User: This site asks a binder to cover greasy helical surfaces while accommodating the charged side chains, many of them acidic, scattered among them. The target is cytochrome b-c1 complex subunit 6 from Onchocercidae, and the binder is a nanobody, numbered sequentially rather than by an antibody scheme.

Target: MMGDNDEVETQPLTVDEEEVMDSLIKFREECIAHTGKWKKLLDECTERVNSKAKTKESCHYEMVDYIQALDHCAMPKAFAALK

Starting nanobody: EVQLVESGGGLVQPGGSLRLSCAASGRTLSGYAVAWFRQAPGQEREFVAGIVWQFDYTLYADSVRGRFTNSRDNSKNTLYLQMNSLRAEDTAVYYCAAYLLYRARDPDDRSLYAYWGQGTLVTVSS

Predicted starting complex, target first:
Amino acid sequence: MMGDNDEVETQPLTVDEEEVMDSLIKFREECIAHTGKWKKLLDECTERVNSKAKTKESCHYEMVDYIQALDHCAMPKAFAALK
Amino acid sequence: EVQLVESGGGLVQPGGSLRLSCAASGRTLSGYAVAWFRQAPGQEREFVAGIVWQFDYTLYADSVRGRFTNSRDNSKNTLYLQMNSLRAEDTAVYYCAAYLLYRARDPDDRSLYAYWGQGTLVTVSS
């Protein structure tokens, strides 16, 4: 069920969804300090890929890992703040 | 809602440079992926360069890597595209676009983008 409705992702957020995302964005900023090792890996990959004129390498997995680590810290805080 | 306004387009000779700006208002871009797309006459809109704002993660289409540089100014809520070594095939209307990054997705997928500017024309003529 989750992730099988890609059409919703291209629509503007509702007011309630914007409030959740505003909270999440705030707590992501606070949680950056806890994700340094994932950020280092993403930055190293980004520098490597962008130094090349052409490459098939992407930093997709590094980005996924970083966001997951960040939201592991941020998501509980964001939902708690909406109560 | 975020609103995007592009500027900086114009007429330039091959080999020249231009700098495009995409000023965002309404919301900060901190939670967004933001990208430049371009559309030449009779062609579909194609990805040029993108950034995941909060992480400063930047990626480029192969056709522009090494010639174009994304940069952001967080205090001005503005994305810049420095375009060097311009070629005739870079002629297009350039669009700034954004989507709210609520899960990990690569920012080169046009279908993710909910907010679009009105475009700025870049003409590279010999």

How are mutations judged?

Advisor: Structures and outcomes alike are computed rather than measured, with each effect drawn from a comparison of predicted interfaces. Every variant is built on and compared with the best so far, the working design.

User: In the binder's CDR2, Y57 rests against target L42, T46, C59 and M63. With Y57Q, is binding tightened or loosened?

Advisor: Loosened, by the look of the prediction, so the starting design stays. The variant has no reliable placement on the target. In this setting, glutamine may cover too little of the patch beneath the ring.

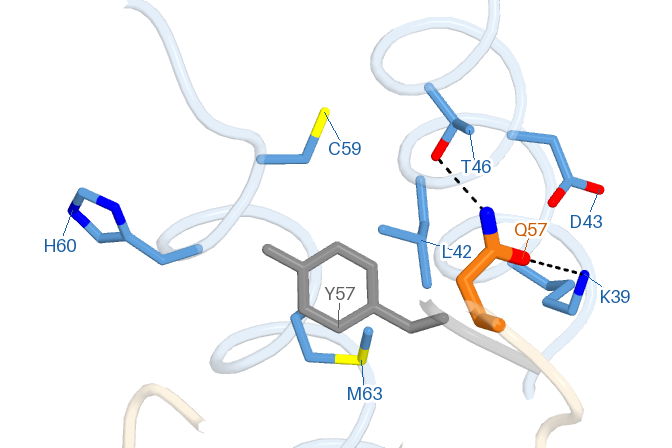
Y57Q near target L42, T46, C59 and M63, with the old side chain gray, the new one orange and target residues blue. Each close-up shows one of several predicted models, with close polar atoms joined by dashes; the text goes by what most predictions agree on, which may be fewer bonds.

User: Binder G31 grazes target I25, Y102 lies on target M21, and P107 has no steady contact. Would a G31S, Y102S, P107F variant bind better or worse than the working design?

Advisor: Far worse, as modelled, and no dependable pose emerges. Losing the ring against the methionine could contribute, but the three effects cannot be separated.

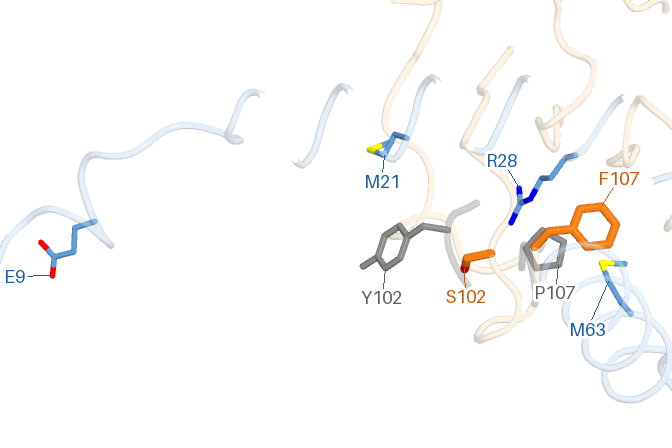
Y102S and P107F with target E9, M21, R28 and M63.

User: Binder Q54 hydrogen-bonds to target E29, Y102 touches target M21, and R105 forms salt bridges with target D6 and E9. In what direction, if any, would Q54H, Y102H and R105Y move binding?

Advisor: Downward, in the prediction. The pose is uncertain, so new contacts cannot be read. Disturbing three contacting residues at once may remove more than the replacements supply.

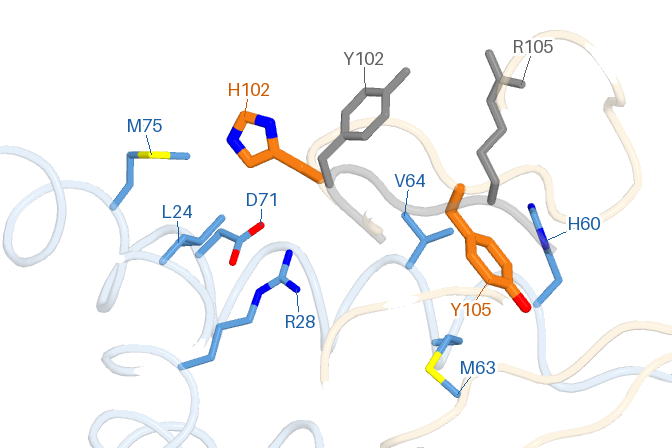
Y102H and R105Y with target L24, R28, V64, D71 and M75.

User: In CDR3, binder L100 sits against target L13 and M21. Describe the change in predicted affinity from L100A.

Advisor: Predicted affinity falls, and the nanobody finds no convincing position. Alanine is probably too short to replace leucine's nonpolar contact.

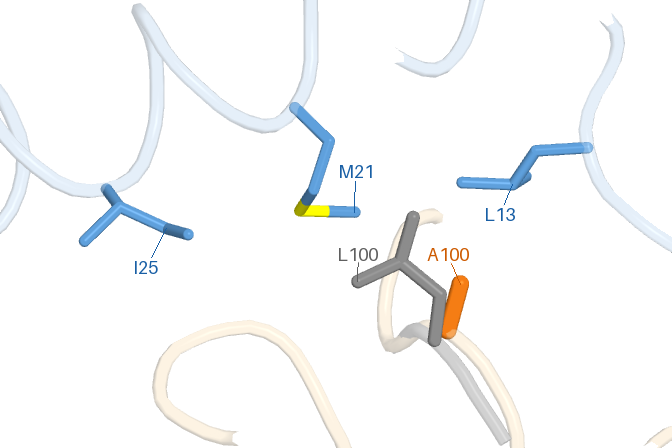
L100A beside target L13, M21 and I25.

User: Binder L101 touches target I67, and its backbone hydrogen-bonds to target R28. Binder Y102 meets target M21, while P107 lacks a regular partner. Does combining L101G, Y102R and P107F weaken or strengthen binding?

Advisor: It greatly weakens predicted binding, leaving no trustworthy pose. Glycine may slacken CDR3, and arginine may suit the methionine poorly, but neither is tested alone.

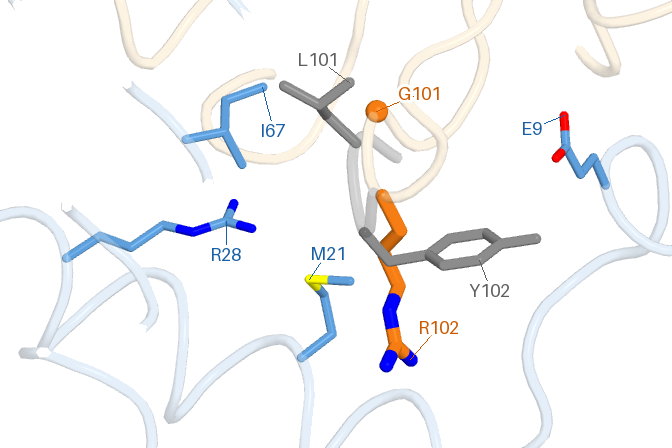
L101G and Y102R with target E9, M21, R28 and I67.

User: Binder S30 just brushes target I25, Y57 covers the target patch around L42 and M63, and P107 makes no lasting contact. What would you expect S30K, Y57Q and P107F to do to binding strength?

Advisor: Probably strengthen it, according to the prediction, and this becomes the working design. Binder K30 lies against target I25, and Q57 keeps target L42 and M63. Binder F107 covers target H60, M63 and V64, with a backbone hydrogen bond to H60.

The pose also shifts: binder F55 trades target K39 and Y66 for R28 and I32. The added nonpolar contact plausibly helps, but no single mutation earns the credit. Y57Q loses alone and P107F appears in two losing variants, so context seems to matter.

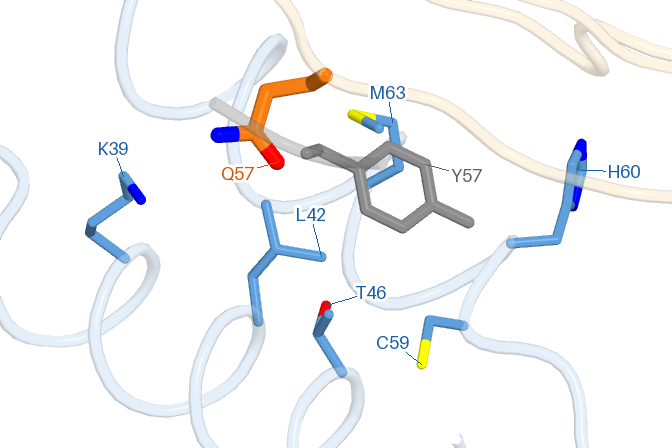
Y57Q with target L42, T46, H60 and M63.

User: In CDR1, binder G31 now skims target M21 and I25. Does G31N tighten or loosen binding?

Advisor: The prediction has it much looser, so glycine stays. With no reliable pose, the contacts offer no explanation. Asparagine's short polar side chain may be awkward beside these greasy residues.

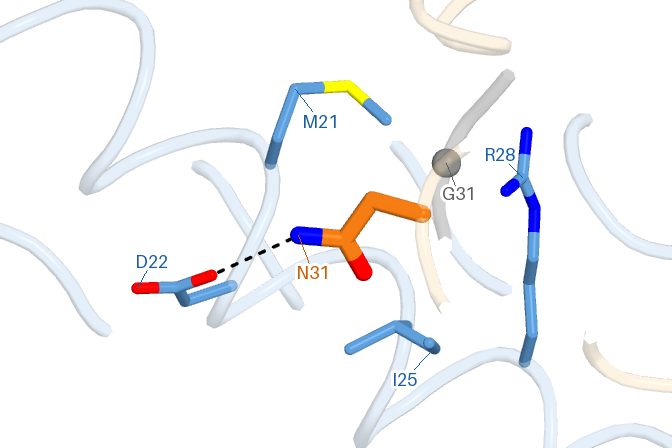
G31N near target M21, D22, I25 and R28.

User: Binder Y102 still leans on target M21. Would Y102H alone bind better or worse than the working design?

Advisor: Worse, as computed. Histidine makes only glancing contact with target E7, M21, R28, D71 and M75. A smaller, more polar ring seems a poor substitute against methionine.

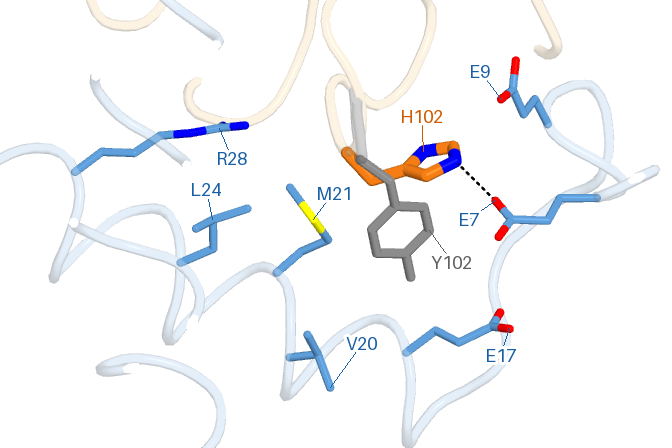
Y102H with target E7, M21, L24 and R28.

User: Binder R27 touches target L13 and pairs with E18 and D22. Binder G31 grazes target M21 and I25, and A104 meets target V64 and I67. Which way, if any, would R27G, G31A and A104T move binding?

Advisor: Predicted binding moves downward. Binder G27 has no steady contact, although A31 settles against target M21 and I25, and T104 against target V64 and Q68. The lost salt bridges are a plausible cost, but are not isolated here.

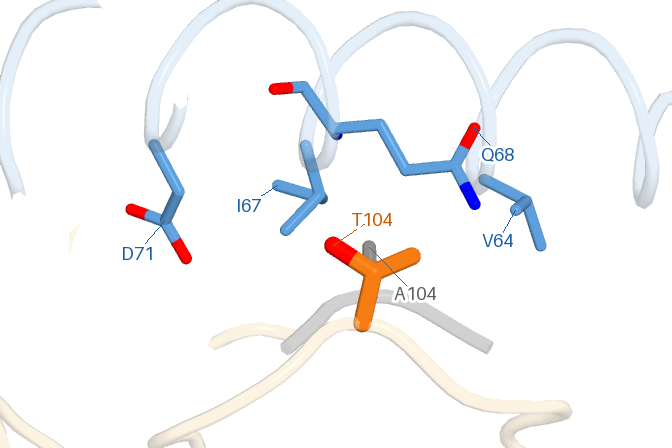
A104T beside target V64, I67, Q68 and D71.

User: In the working design, binder R105 only brushes target H60 and V64. How does predicted affinity change with R105Y?

Advisor: Predicted affinity rises, and the mutation is carried forward. The tyrosine lies along target V64, I67, Q68 and D71 and hydrogen-bonds to D71. Binder Y102 also gains target M75 and F79, though a few contacts elsewhere drop away.

Tyrosine probably suits this helix by offering a ring for its nonpolar face and a hydroxyl for its acid. The same mutation belongs to an earlier losing trio, which shows how little a group's result says about each member.

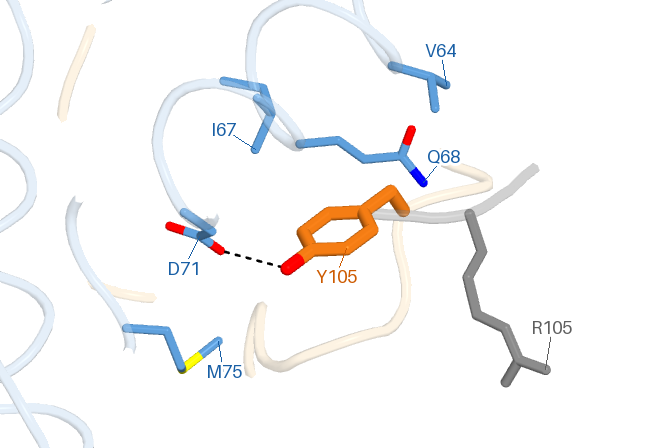
R105Y with target V64, I67, Q68, D71 and M75.

User: Binder Y102 now nestles against target M21, M75 and F79. Does Y102T weaken or strengthen binding?

Advisor: It weakens modelled binding. Threonine scarcely reaches target L24, R28 and M75, and binder L101, Y105 and F107 each lose a contact. The large ring may help seat the surrounding loop.

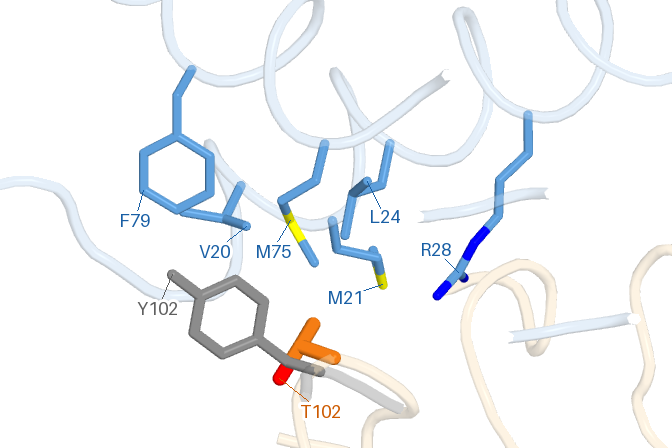
Y102T with target M21, L24, R28, M75 and F79.

User: Binder G31 skims target M21, I25 and R28; F55 rests on target R28, I32 and L70; and Y102 meets target M21, M75 and F79. What would you expect from G31A, F55R and Y102K?

Advisor: Much weaker binding is predicted, with no credible pose. Replacing two aromatic rings with positive charges in largely greasy surroundings is a likely cause, though the blame cannot be apportioned.

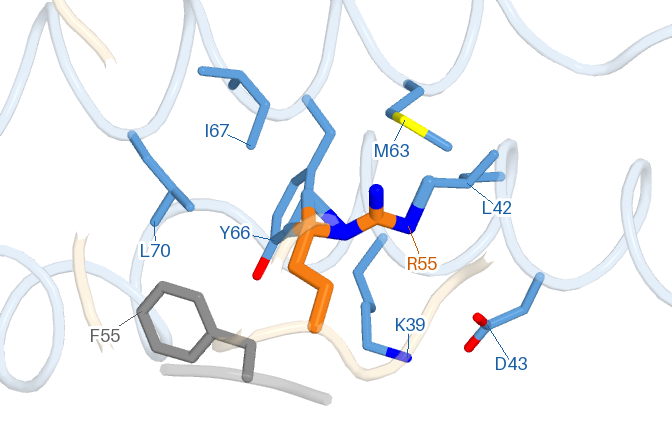
F55R with target K39, L42, Y66, I67 and L70.

User: With F55E alone, replacing the binder ring that meets target R28, I32 and L70, is binding tightened or loosened?

Advisor: Loosened, going by the prediction. Glutamate touches target I32, Y66, I67 and L70 and hydrogen-bonds to Y66. However, binder Q54 loses its hydrogen bond to target E29, and Y102 loses target M21. The new bond probably does not repay the cost of pulling a carboxylate out of water.

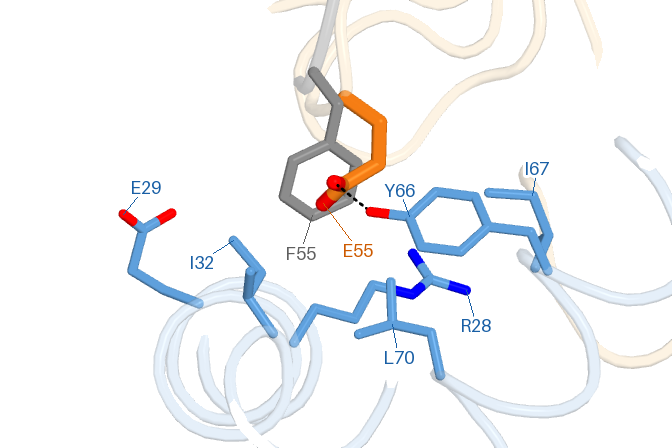
F55E with target R28, I32, Y66, I67 and L70.

User: Binder L100 touches target E17 and M21, Y105 lies along the helix and bonds to target D71, and F107 covers target M63, V64 and I67. Would an L100K, Y105F, F107A variant bind better or worse?

Advisor: Far worse than the working design, as predicted. Binder K100 gains a salt bridge to target E17, but F105 moves onto target H60, M63, V64 and I67 without the D71 bond, and A107 merely grazes target H60. One ring appears to be covering for two, although all three mutations may contribute.

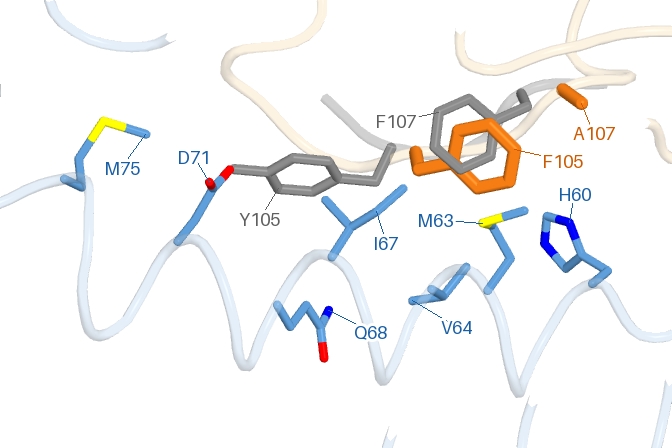
Y105F and F107A with target H60, M63, V64, I67 and D71.

User: Binder Y105 spans target V64, I67, Q68 and D71. In what direction, if any, would Y105N move binding?

Advisor: Downward, as computed. Asparagine hardly reaches target H60 and V64, and binder Y102 loses target M75 and F79. Hydrogen-bonding ability seems insufficient without tyrosine's length and flat surface.

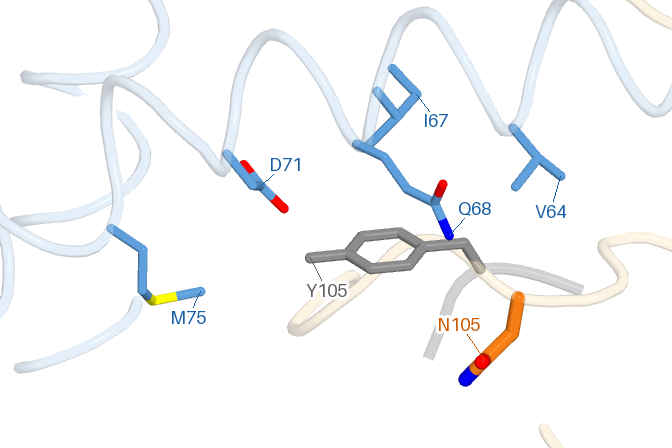
Y105N with target V64, I67, Q68 and D71.

User: Binder G31 lightly touches target M21, I25 and R28. Describe what G31K does to predicted affinity.

Advisor: Predicted affinity holds about steady, and the working design keeps glycine. Lysine lies against target M21, D22 and I25 and forms a salt bridge with D22. Its costs in lost water and mobility may cancel these gains. Since lysine fits, size alone is unlikely to explain the asparagine result.

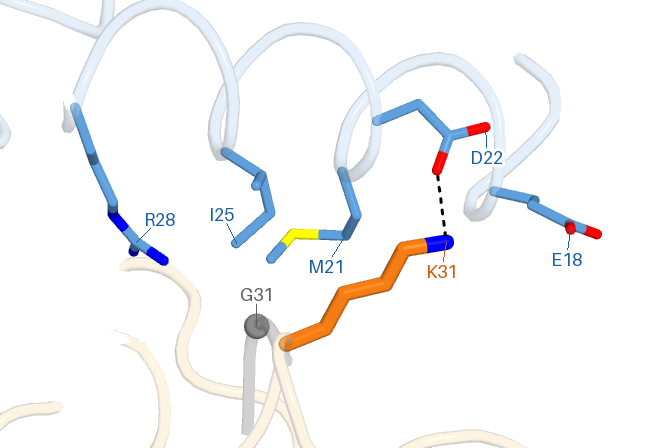
G31K with target E18, M21, D22 and I25.

User: Binder K30 rests on target I25, Q57 on target L42 and M63, and Y105 on the target helix from V64 to D71. Do K30S, Q57I and Y105R together weaken or strengthen binding?

Advisor: They weaken it in the prediction. Binder I57 adds target Y66, but S30 only brushes target I25, and R105 only skims target H60 and V64. Losing the tyrosine likely matters, given the single mutations at that position, while the other two effects remain unresolved.

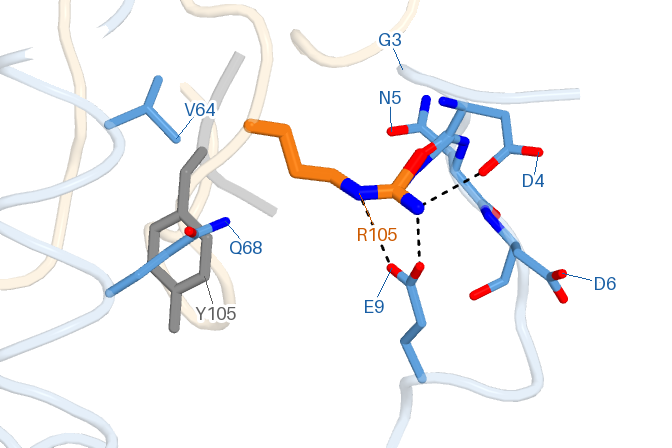
Y105R with target D6, E9, V64 and Q68.

User: Which design is best overall?

Advisor: The one carrying S30K, Y57Q, R105Y and P107F. It is predicted to bind far better than the starting nanobody, with moderate confidence in its modelled interface.

Final nanobody: EVQLVESGGGLVQPGGSLRLSCAASGRTLKGYAVAWFRQAPGQEREFVAGIVWQFDQTLYADSVRGRFTNSRDNSKNTLYLQMNSLRAEDTAVYYCAAYLLYRAYDFDDRSLYAYWGQGTLVTVSS

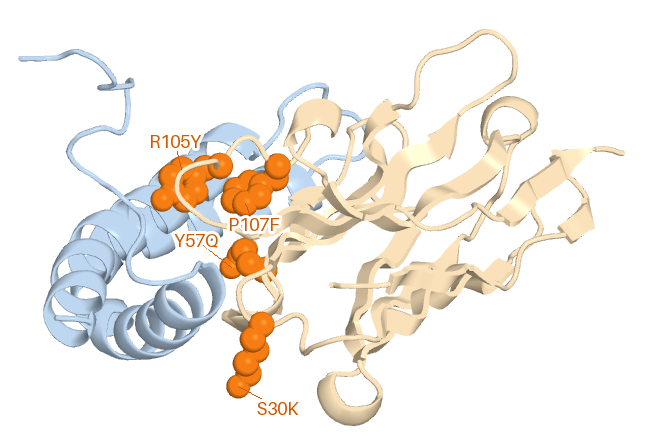
The whole final complex, with the target pale blue, the binder pale orange and side chains that differ from the start as orange spheres.

User: What does this target want from a binder?

Advisor: The predictions favor aromatic rings on its nonpolar helical faces. Single mutations support binder F55 against target R28, I32 and L70; binder Y102 against target M21, M75 and F79; and binder Y105 along target V64, I67 and Q68, with a hydrogen bond to D71. They also favor leucine over alanine at binder position 100, beside target M21. Binder F107 on target M63, V64 and I67 fits the pattern, though its evidence comes only from combinations.

Around this core, the favored design pairs binder R27 with target E18 and binder Q54 with target E29, and rests binder K30 on target I25 and binder Q57 on target L42 and M63. Their individual value is less certain.

The predictions argue against shrinking the core side chains, replacing its rings with charges, or putting asparagine at binder position 31. Even on this acidic target, an extra salt bridge does not guarantee better predicted binding.